# Substitutions in a minibinder against a Yoonia LptA/OstA family protein

The target is an LptA/OstA family protein from unclassified Yoonia, possibly a single domain of it.

Target sequence: MFRFSVLCTTLLMFVTGAAGAQTRIDLGNMVVDPDAAIEVTSQTLSVDQDTGIAVFEGEVLIIQGELRMSAARVEVVYGSDTNEIARLVATGDVLLANAQDAAEADTADYDITTGLLTLTGDVLVSQGETVISAESMVVNVTDGTATIQGRVRTVLQQGGN

Starting binder: QFSRSDDGLAEYDAPDDFTIRIIFDKNGNFKVYLEDENGDEYEDEIEELSEFFRSFRRRSSSQ

Computed backbone of the complex, before any changes:
């Protein structure tokens, strides 16, 4: 008459009750000091003086604190009022990493004023033994939370019996 | 080397074995480096590259 062992497995199946089409995970190691300097390295720098967009190309690497992002191409957009960087847009084999977590995507859009980093296109996240694939993910780099959306699939390597 | 692309963008390509590095602080200040893999800096082009990058800022105000 005791079926509590089966209920544990059933509880994992009941985690679908939220109305949102989103999965929330904790990427606490992706936290970045918003006052940390931003370093960009590349082979090529182009400037569009009409729009104020700077373009870095050729093995681009962005570093802010412990956060590292690489891509084929990065656009730097300045704020209209402040001459401060407002946004970084990375395209082409985007790889985002810190000490313990990694993510891949086709595109990343880092809004520095909000601290929101949006990954889109064939998103793959590695966190410990967990691998998650999705269409998009939004990371809040100020608190390390992330929301994953779109055909989310999770692979857990726990209890390999 | 400086050049101009087909769509009118001004462009700088680092010489072989050198990488452009720009460090931005939170206040909008920046510093430009041109470095090889050993960290040796190429100083003459650093000043020119700095002025090139500074010139694209949208405001040419009282600086």
């Amino acid at each position: 008459m005791f079926r509590f062992s089966v209920l544990c497995t059933t509880l994992l199946m009941f985690v679908t009750g939220a109305a949102g089409a989103q999965t929330r995970i904790d990427l606490g190691n992706m936290v970045v000091d918003p006052d940390a300097a931003i370093e960009v390295t590349s082979q090529t720098l182009s400037v569009d003086q009409d729009t104020g967009i700077a373009v870095f190309e050729g093995e681009v690497l962005i570093i802010q604190g412990e956060l590292r992002m690489s891509a084929a191409r990065v656009e730097v957009v300045y704020g209209s009022d402040t001459n401060e960087i407002a946004r970084l847009v990375a395209t082409g084999d985007v790889l985002l990493a810190n000490a313990q977590d990694a993510a891949e995507a086709d595109t990343a859009d880092y809004d520095i004023t909000t601290g929101l980093l949006t990954l889109t296109g064939d998103v793959l996240v590695s966190q410990g033994e967990t691998v998650i694939s999705a269409e998009s993910m939004v990371v809040n780099v100020t608190d390390g939370t992330a929301t994953i959306q779109g055909r989310v699939r999770t692979v857990l390597q726990q209890g390999g019996n | 080397q400086f050049s101009r692309s087909d769509d009118g963008l001004a462009e700088y390509d680092a010489p072989d074995d050198f990488t452009i590095r720009i460090i931005f602080d939170k206040n909008g200040n920046f510093k430009v480096y041109l470095e090889d893999e050993n960290g040796d800096e190429y100083e003459d082009e650093i000043e020119e590259l700095s002025e090139f990058f500074r010139s694209f800022r949208r405001r040419s105000s009282s600086q």

All structures and outcomes here are computed rather than measured, and real binding may differ.

## I20→R

The I20→R variant is predicted to lose much of its affinity. In the starting design, our first reference, I20 on binder strand 3 makes a backbone hydrogen bond with target S42 and packs against T44 and L45. With arginine, no reliable complex emerges. A long, charged side chain probably cannot be accommodated beside the hydrophobic L45.

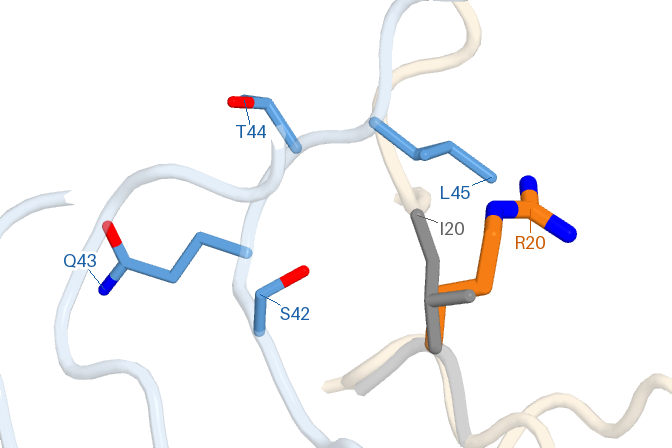
I20→R near target S42, Q43, T44 and L45, with the old side chain gray, the new one orange and target residues blue. Only one of the repeated predictions is pictured each time, with dashes for its possible hydrogen bonds; the discussion ignores those that don't recur across predictions.

## A14→D

Compared with the reference, A14→D is predicted to bind far worse. A14 lies in the loop after binder strand 2, hydrogen-bonding backbone to backbone with target Q43. The aspartate variant cannot be placed with confidence. Added bulk or charge may disturb the close approach that this bond requires.

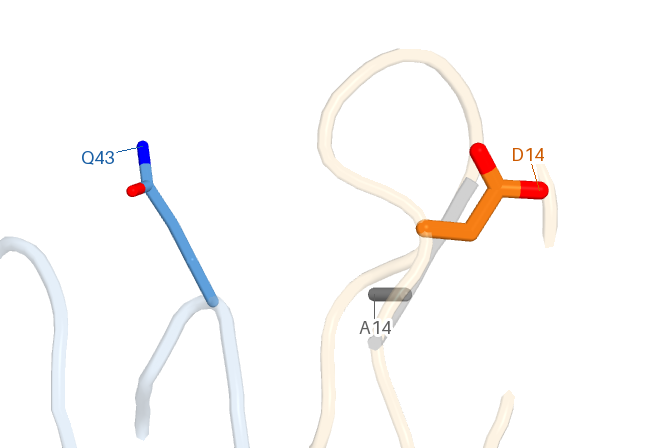
A14→D beside target Q43.

## A10→K and I22→Q

I read the prediction for A10→K with I22→Q as a large loss for binding. On binder strand 2, K10 keeps alanine's backbone bond to target V47. On strand 3, Q22 still pairs with target V40 and touches target F56, and it adds a hydrogen bond to Y78. However, binder T19 loses its packing on T41 and S42, and binder R21 its packing on E39. A polar amide in hydrophobic surroundings is a plausible cost, but the two substitutions cannot be separated.

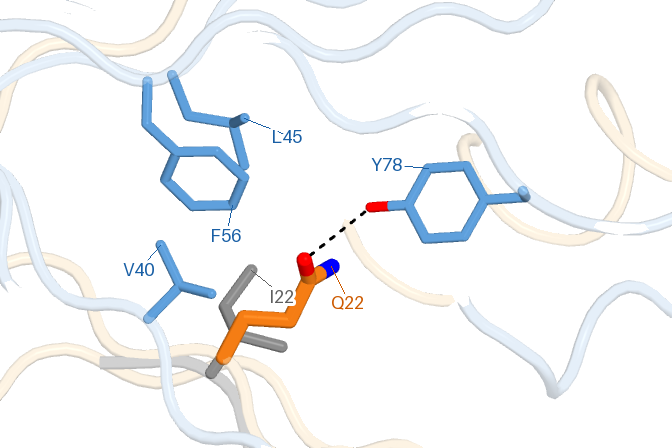
I22→Q among target V40, L45, F56 and Y78.

## T19→I

Predicted binding strength for T19→I is lower than for the reference. T19, on binder strand 3, rests against target T41 and S42, whereas isoleucine retains only T41. Binder L49 newly reaches target L45, without rescuing the variant. These small polar neighbours may suit threonine better than a larger hydrocarbon.

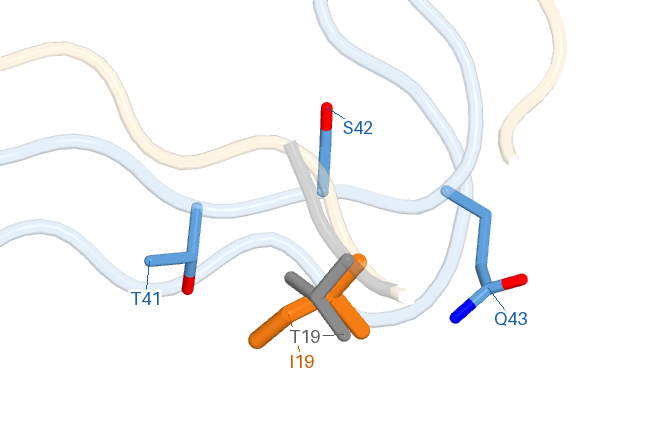
T19→I near target T41, S42 and Q43.

## K26→R

The computed outlook for K26→R is negative. K26, in a binder loop, lies against target D35, and arginine adds a salt bridge to that contact. Meanwhile binder T19 loses target S42 and binder I20 loses L45. A peripheral charge pair may be worth less than that central packing.

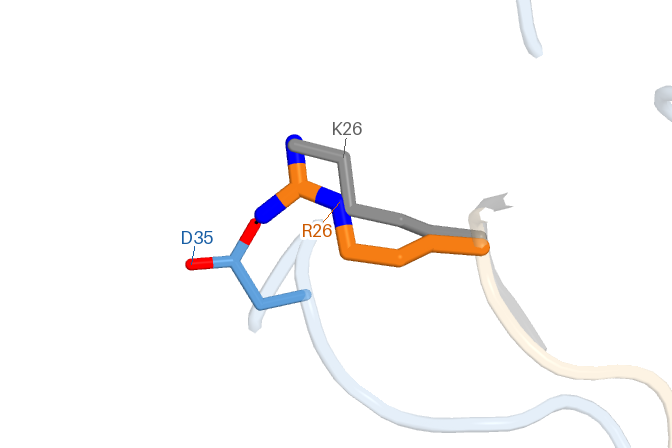
K26→R beside target D35.

## K26→Y

The K26→Y variant is one to drop, with weaker predicted binding. Tyrosine still touches target D35, while binder L9 loses contact with target D48. Removing a positive charge near an aspartate could hurt, but arginine also fares worse, so charge alone does not explain the preference for lysine.

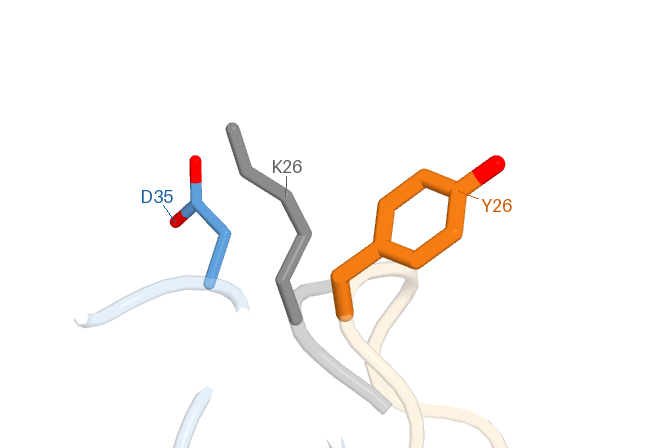
K26→Y beside target D35.

## A14→L and I20→Q

The variant combining A14→L and I20→Q loses substantial affinity in the prediction. No dependable pose remains to show the backbone bonds to target Q43 and S42, or the packing on T44 and L45. Leucine may crowd the binder loop and glutamine may be too polar for its setting; either or both could be responsible.

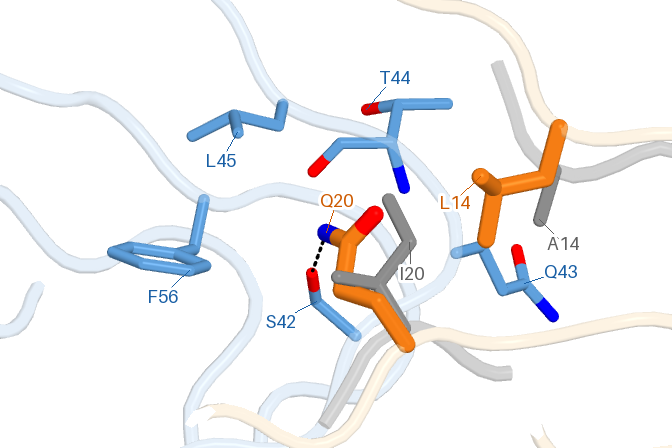
A14→L and I20→Q near target S42, Q43, T44, L45 and F56.

## A10→V

Against the reference, the modelled binding of A10→V is judged worse. Valine keeps the backbone bond to target V47 and adds packing on Q49. Binder L49, F52 and F53 also gain contacts, with target L45, Q49 and V47 respectively. These additions do not explain the decline, and they show that more contact need not mean a better prediction.

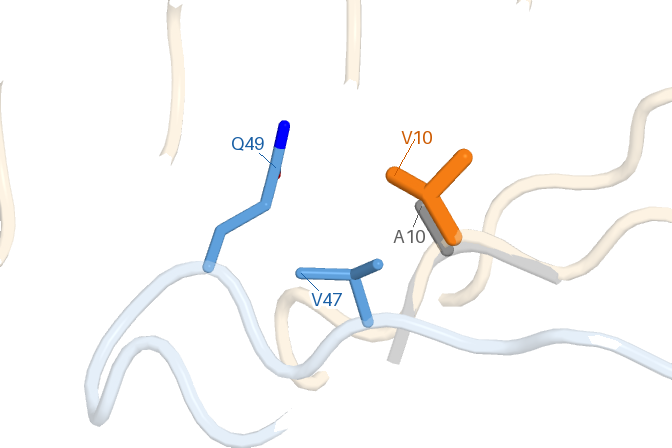
A10→V near target V47 and Q49.

## E11→D

As I read the model, E11→D is a loss for binding. E11, on binder strand 2, lies across target T44 and S46. The shorter aspartate exchanges that packing for a hydrogen bond to S46. Binder D13 now touches T44 without hydrogen-bonding to it, and binder T19 loses T41 and S42. Since the charge is unchanged, glutamate's reach probably matters.

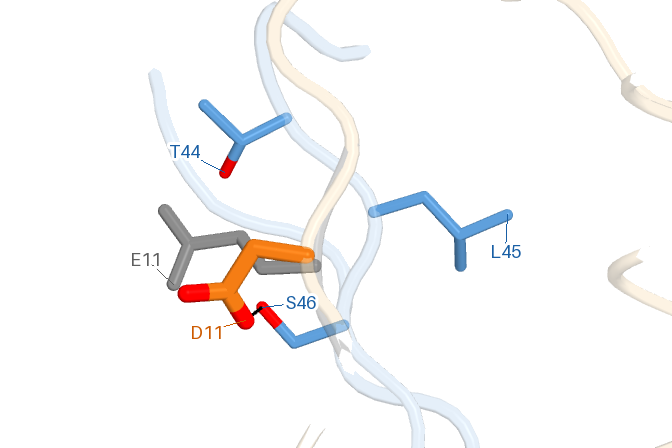
E11→D near target T44, L45 and S46.

## I20→M

Binding strength for I20→M is expected to fall below the reference. Methionine preserves the backbone bond to target S42 and the packing on T44 and L45, and extends to target F56. Binder L9 loses target S46. Unlike the arginine and glutamine variants, this one retains a pose, which suggests that hydrophobicity matters here and that isoleucine's branched, less flexible shape fits best.

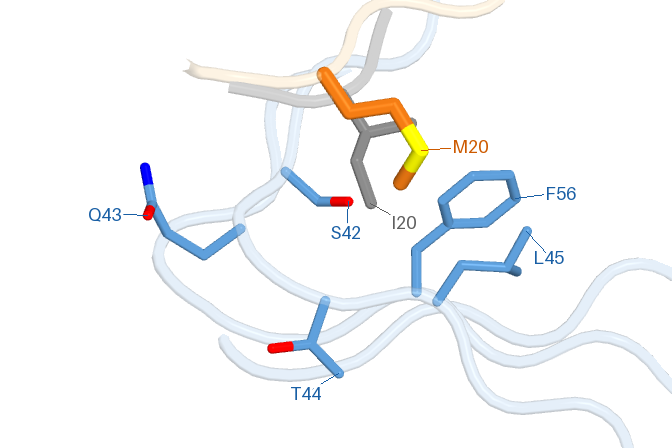
I20→M among target S42, Q43, T44, L45 and F56.

## A10→L and D13→E

For A10→L with D13→E, the predicted outlook is positive. Both sit on binder strand 2. Where A10 has a backbone bond to target V47, L10 only grazes L45, S46 and V47 in this model. E13 packs against target T44 in place of aspartate's hydrogen bond, and binder L9 loses S46. The contacts offer no clear reason for the gain, and neither substitution can take sole credit. Both carry forward in the new reference.

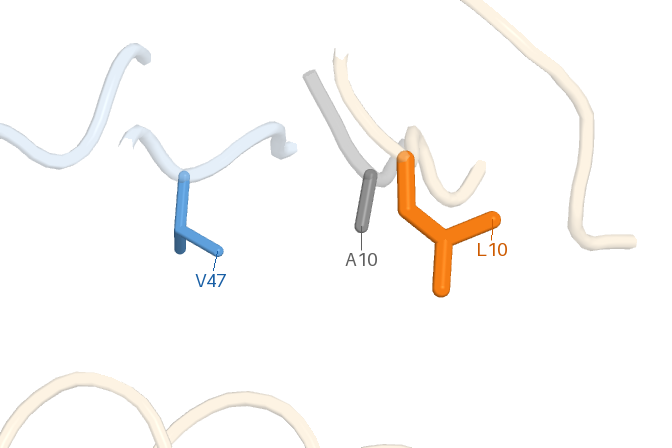
A10→L beside target V47.

## E11→L and R21→F

The variant with E11→L and R21→F is one to discard, as its predicted binding is far worse. In the reference, binder E11 covers target T44 and S46, though near the like-charged E57. R21, on binder strand 3, packs on target E39 and T41 and forms a salt bridge with E39. The variant yields no trustworthy complex. Any relief of repulsion may be outweighed by losing the salt bridge and placing hydrophobes on a polar surface.

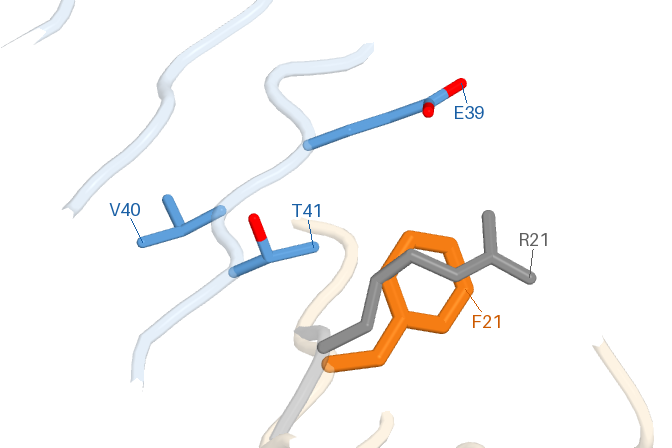
R21→F near target E39, V40 and T41.

## S61→L

The S61→L variant is predicted to gain affinity. Near the end of the binder helix, serine only brushes target S80 and N83, while leucine packs against T82 and N83. Its greater size probably lets the helix rest on this target loop. That appears to outweigh losing binder F52's contact with target L45 and binder R57's hydrogen bond to the N83 backbone. L61 joins L10 and E13 in the reference.

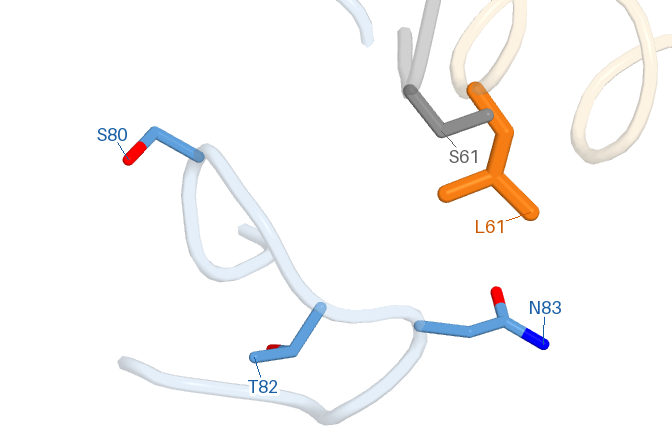
S61→L near target S80, T82 and N83.

## F56→Y

Set against this reference, F56→Y in the binder helix is computed to bind worse. Phenylalanine packs on target V47, G52, I53 and A54. Tyrosine keeps these and reaches Y78, while binder F52 regains target L45. The contacts alone do not account for the result, though the hydroxyl may be costly to bury in this largely nonpolar patch.

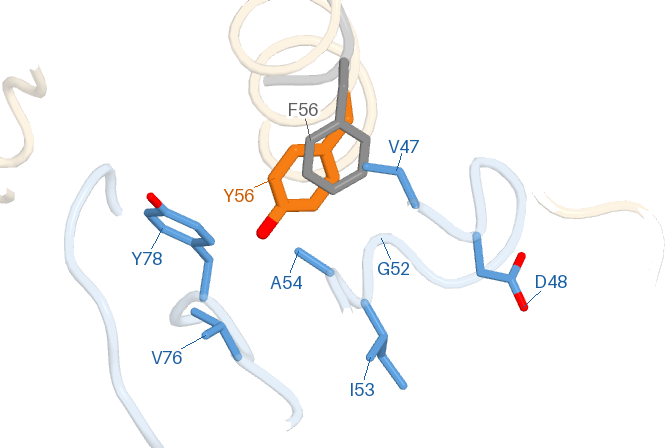
Binder F56→Y among target V47, D48, G52, I53, A54, V76 and Y78.

## L10→A and R57→F

I take L10→A with R57→F as a predicted loss for binding. Here both L10 and A10 make the backbone bond to target V47. On the binder helix, R57 packs against target Y78 and hydrogen-bonds to N83; phenylalanine touches A54 and Y78 but cannot make that bond. Losing the link to the loop may matter, although the simultaneous return to alanine leaves the cause open.

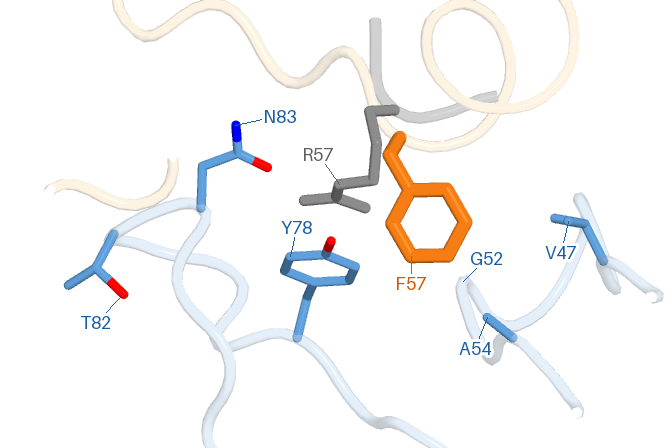
R57→F near target V47, G52, A54, Y78, T82 and N83.

## I22→V

Predicted binding strength for I22→V is far below the reference. Valine retains the backbone bond to target V40 and the contact with target F56, but the helix contacts change. Binder F53 exchanges target L45 for Y78, and binder F56 loses I53 and A54. New contacts from binder F18 to Q43 and binder L49 to L45 do not compensate. One methylene less may leave the shared core underfilled and unsettle the helix.

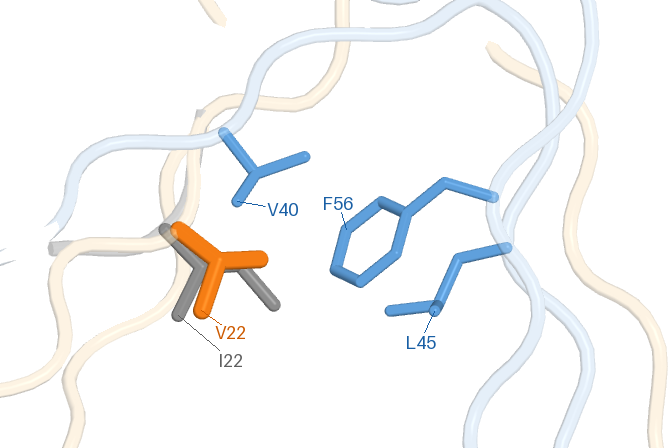
I22→V among target V40, L45 and F56.

## The resulting design

The best design carries A10→L, D13→E and S61→L. It has a confidently modelled interface and is predicted to bind far better than the start.

Final binder: QFSRSDDGLLEYEAPDDFTIRIIFDKNGNFKVYLEDENGDEYEDEIEELSEFFRSFRRRSLSQ

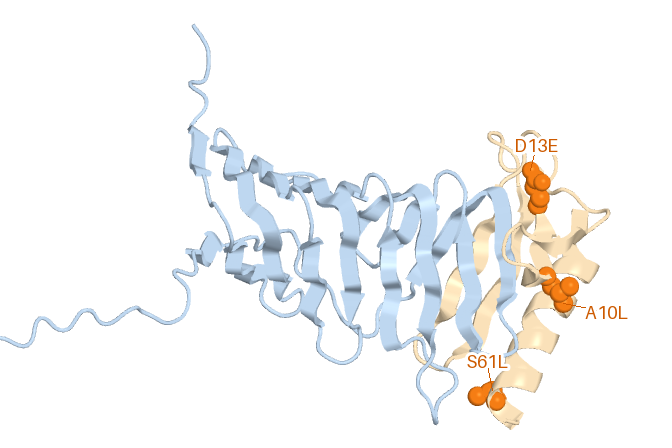
The whole final complex, with the target pale blue, the binder pale orange and the side chains that differ from the start as orange spheres.

## What this target wants

The predictions favor backbone pairing along the target's strands: binder L10, Y12 and A14 with target V47, L45 and Q43, and binder I20, I22 and F24 with target S42, V40 and I38. Isoleucine is preferred at binder positions 20 and 22, where every variant, even a conservative one, fares worse. Alanine is preferred at 14.

On the binder helix, F52, F53 and F56 cover the hydrophobic patch around target V47, L45 and A54, with phenylalanine favored over tyrosine at 56. Leucine at 61 suits the T82–N83 loop, and R57 also reaches N83.

Against the target's polar residues, the models favor keeping binder E11, T19, R21 and K26, although R21 is only tested in a pair. L10 and E13 are likewise supported together.

The predictions argue against polar or smaller side chains in the core, bulk or charge at binder position 14, and hydrophobes in place of those polar residues. An extra hydrogen bond or salt bridge is a poor guide by itself, particularly when packing is lost elsewhere.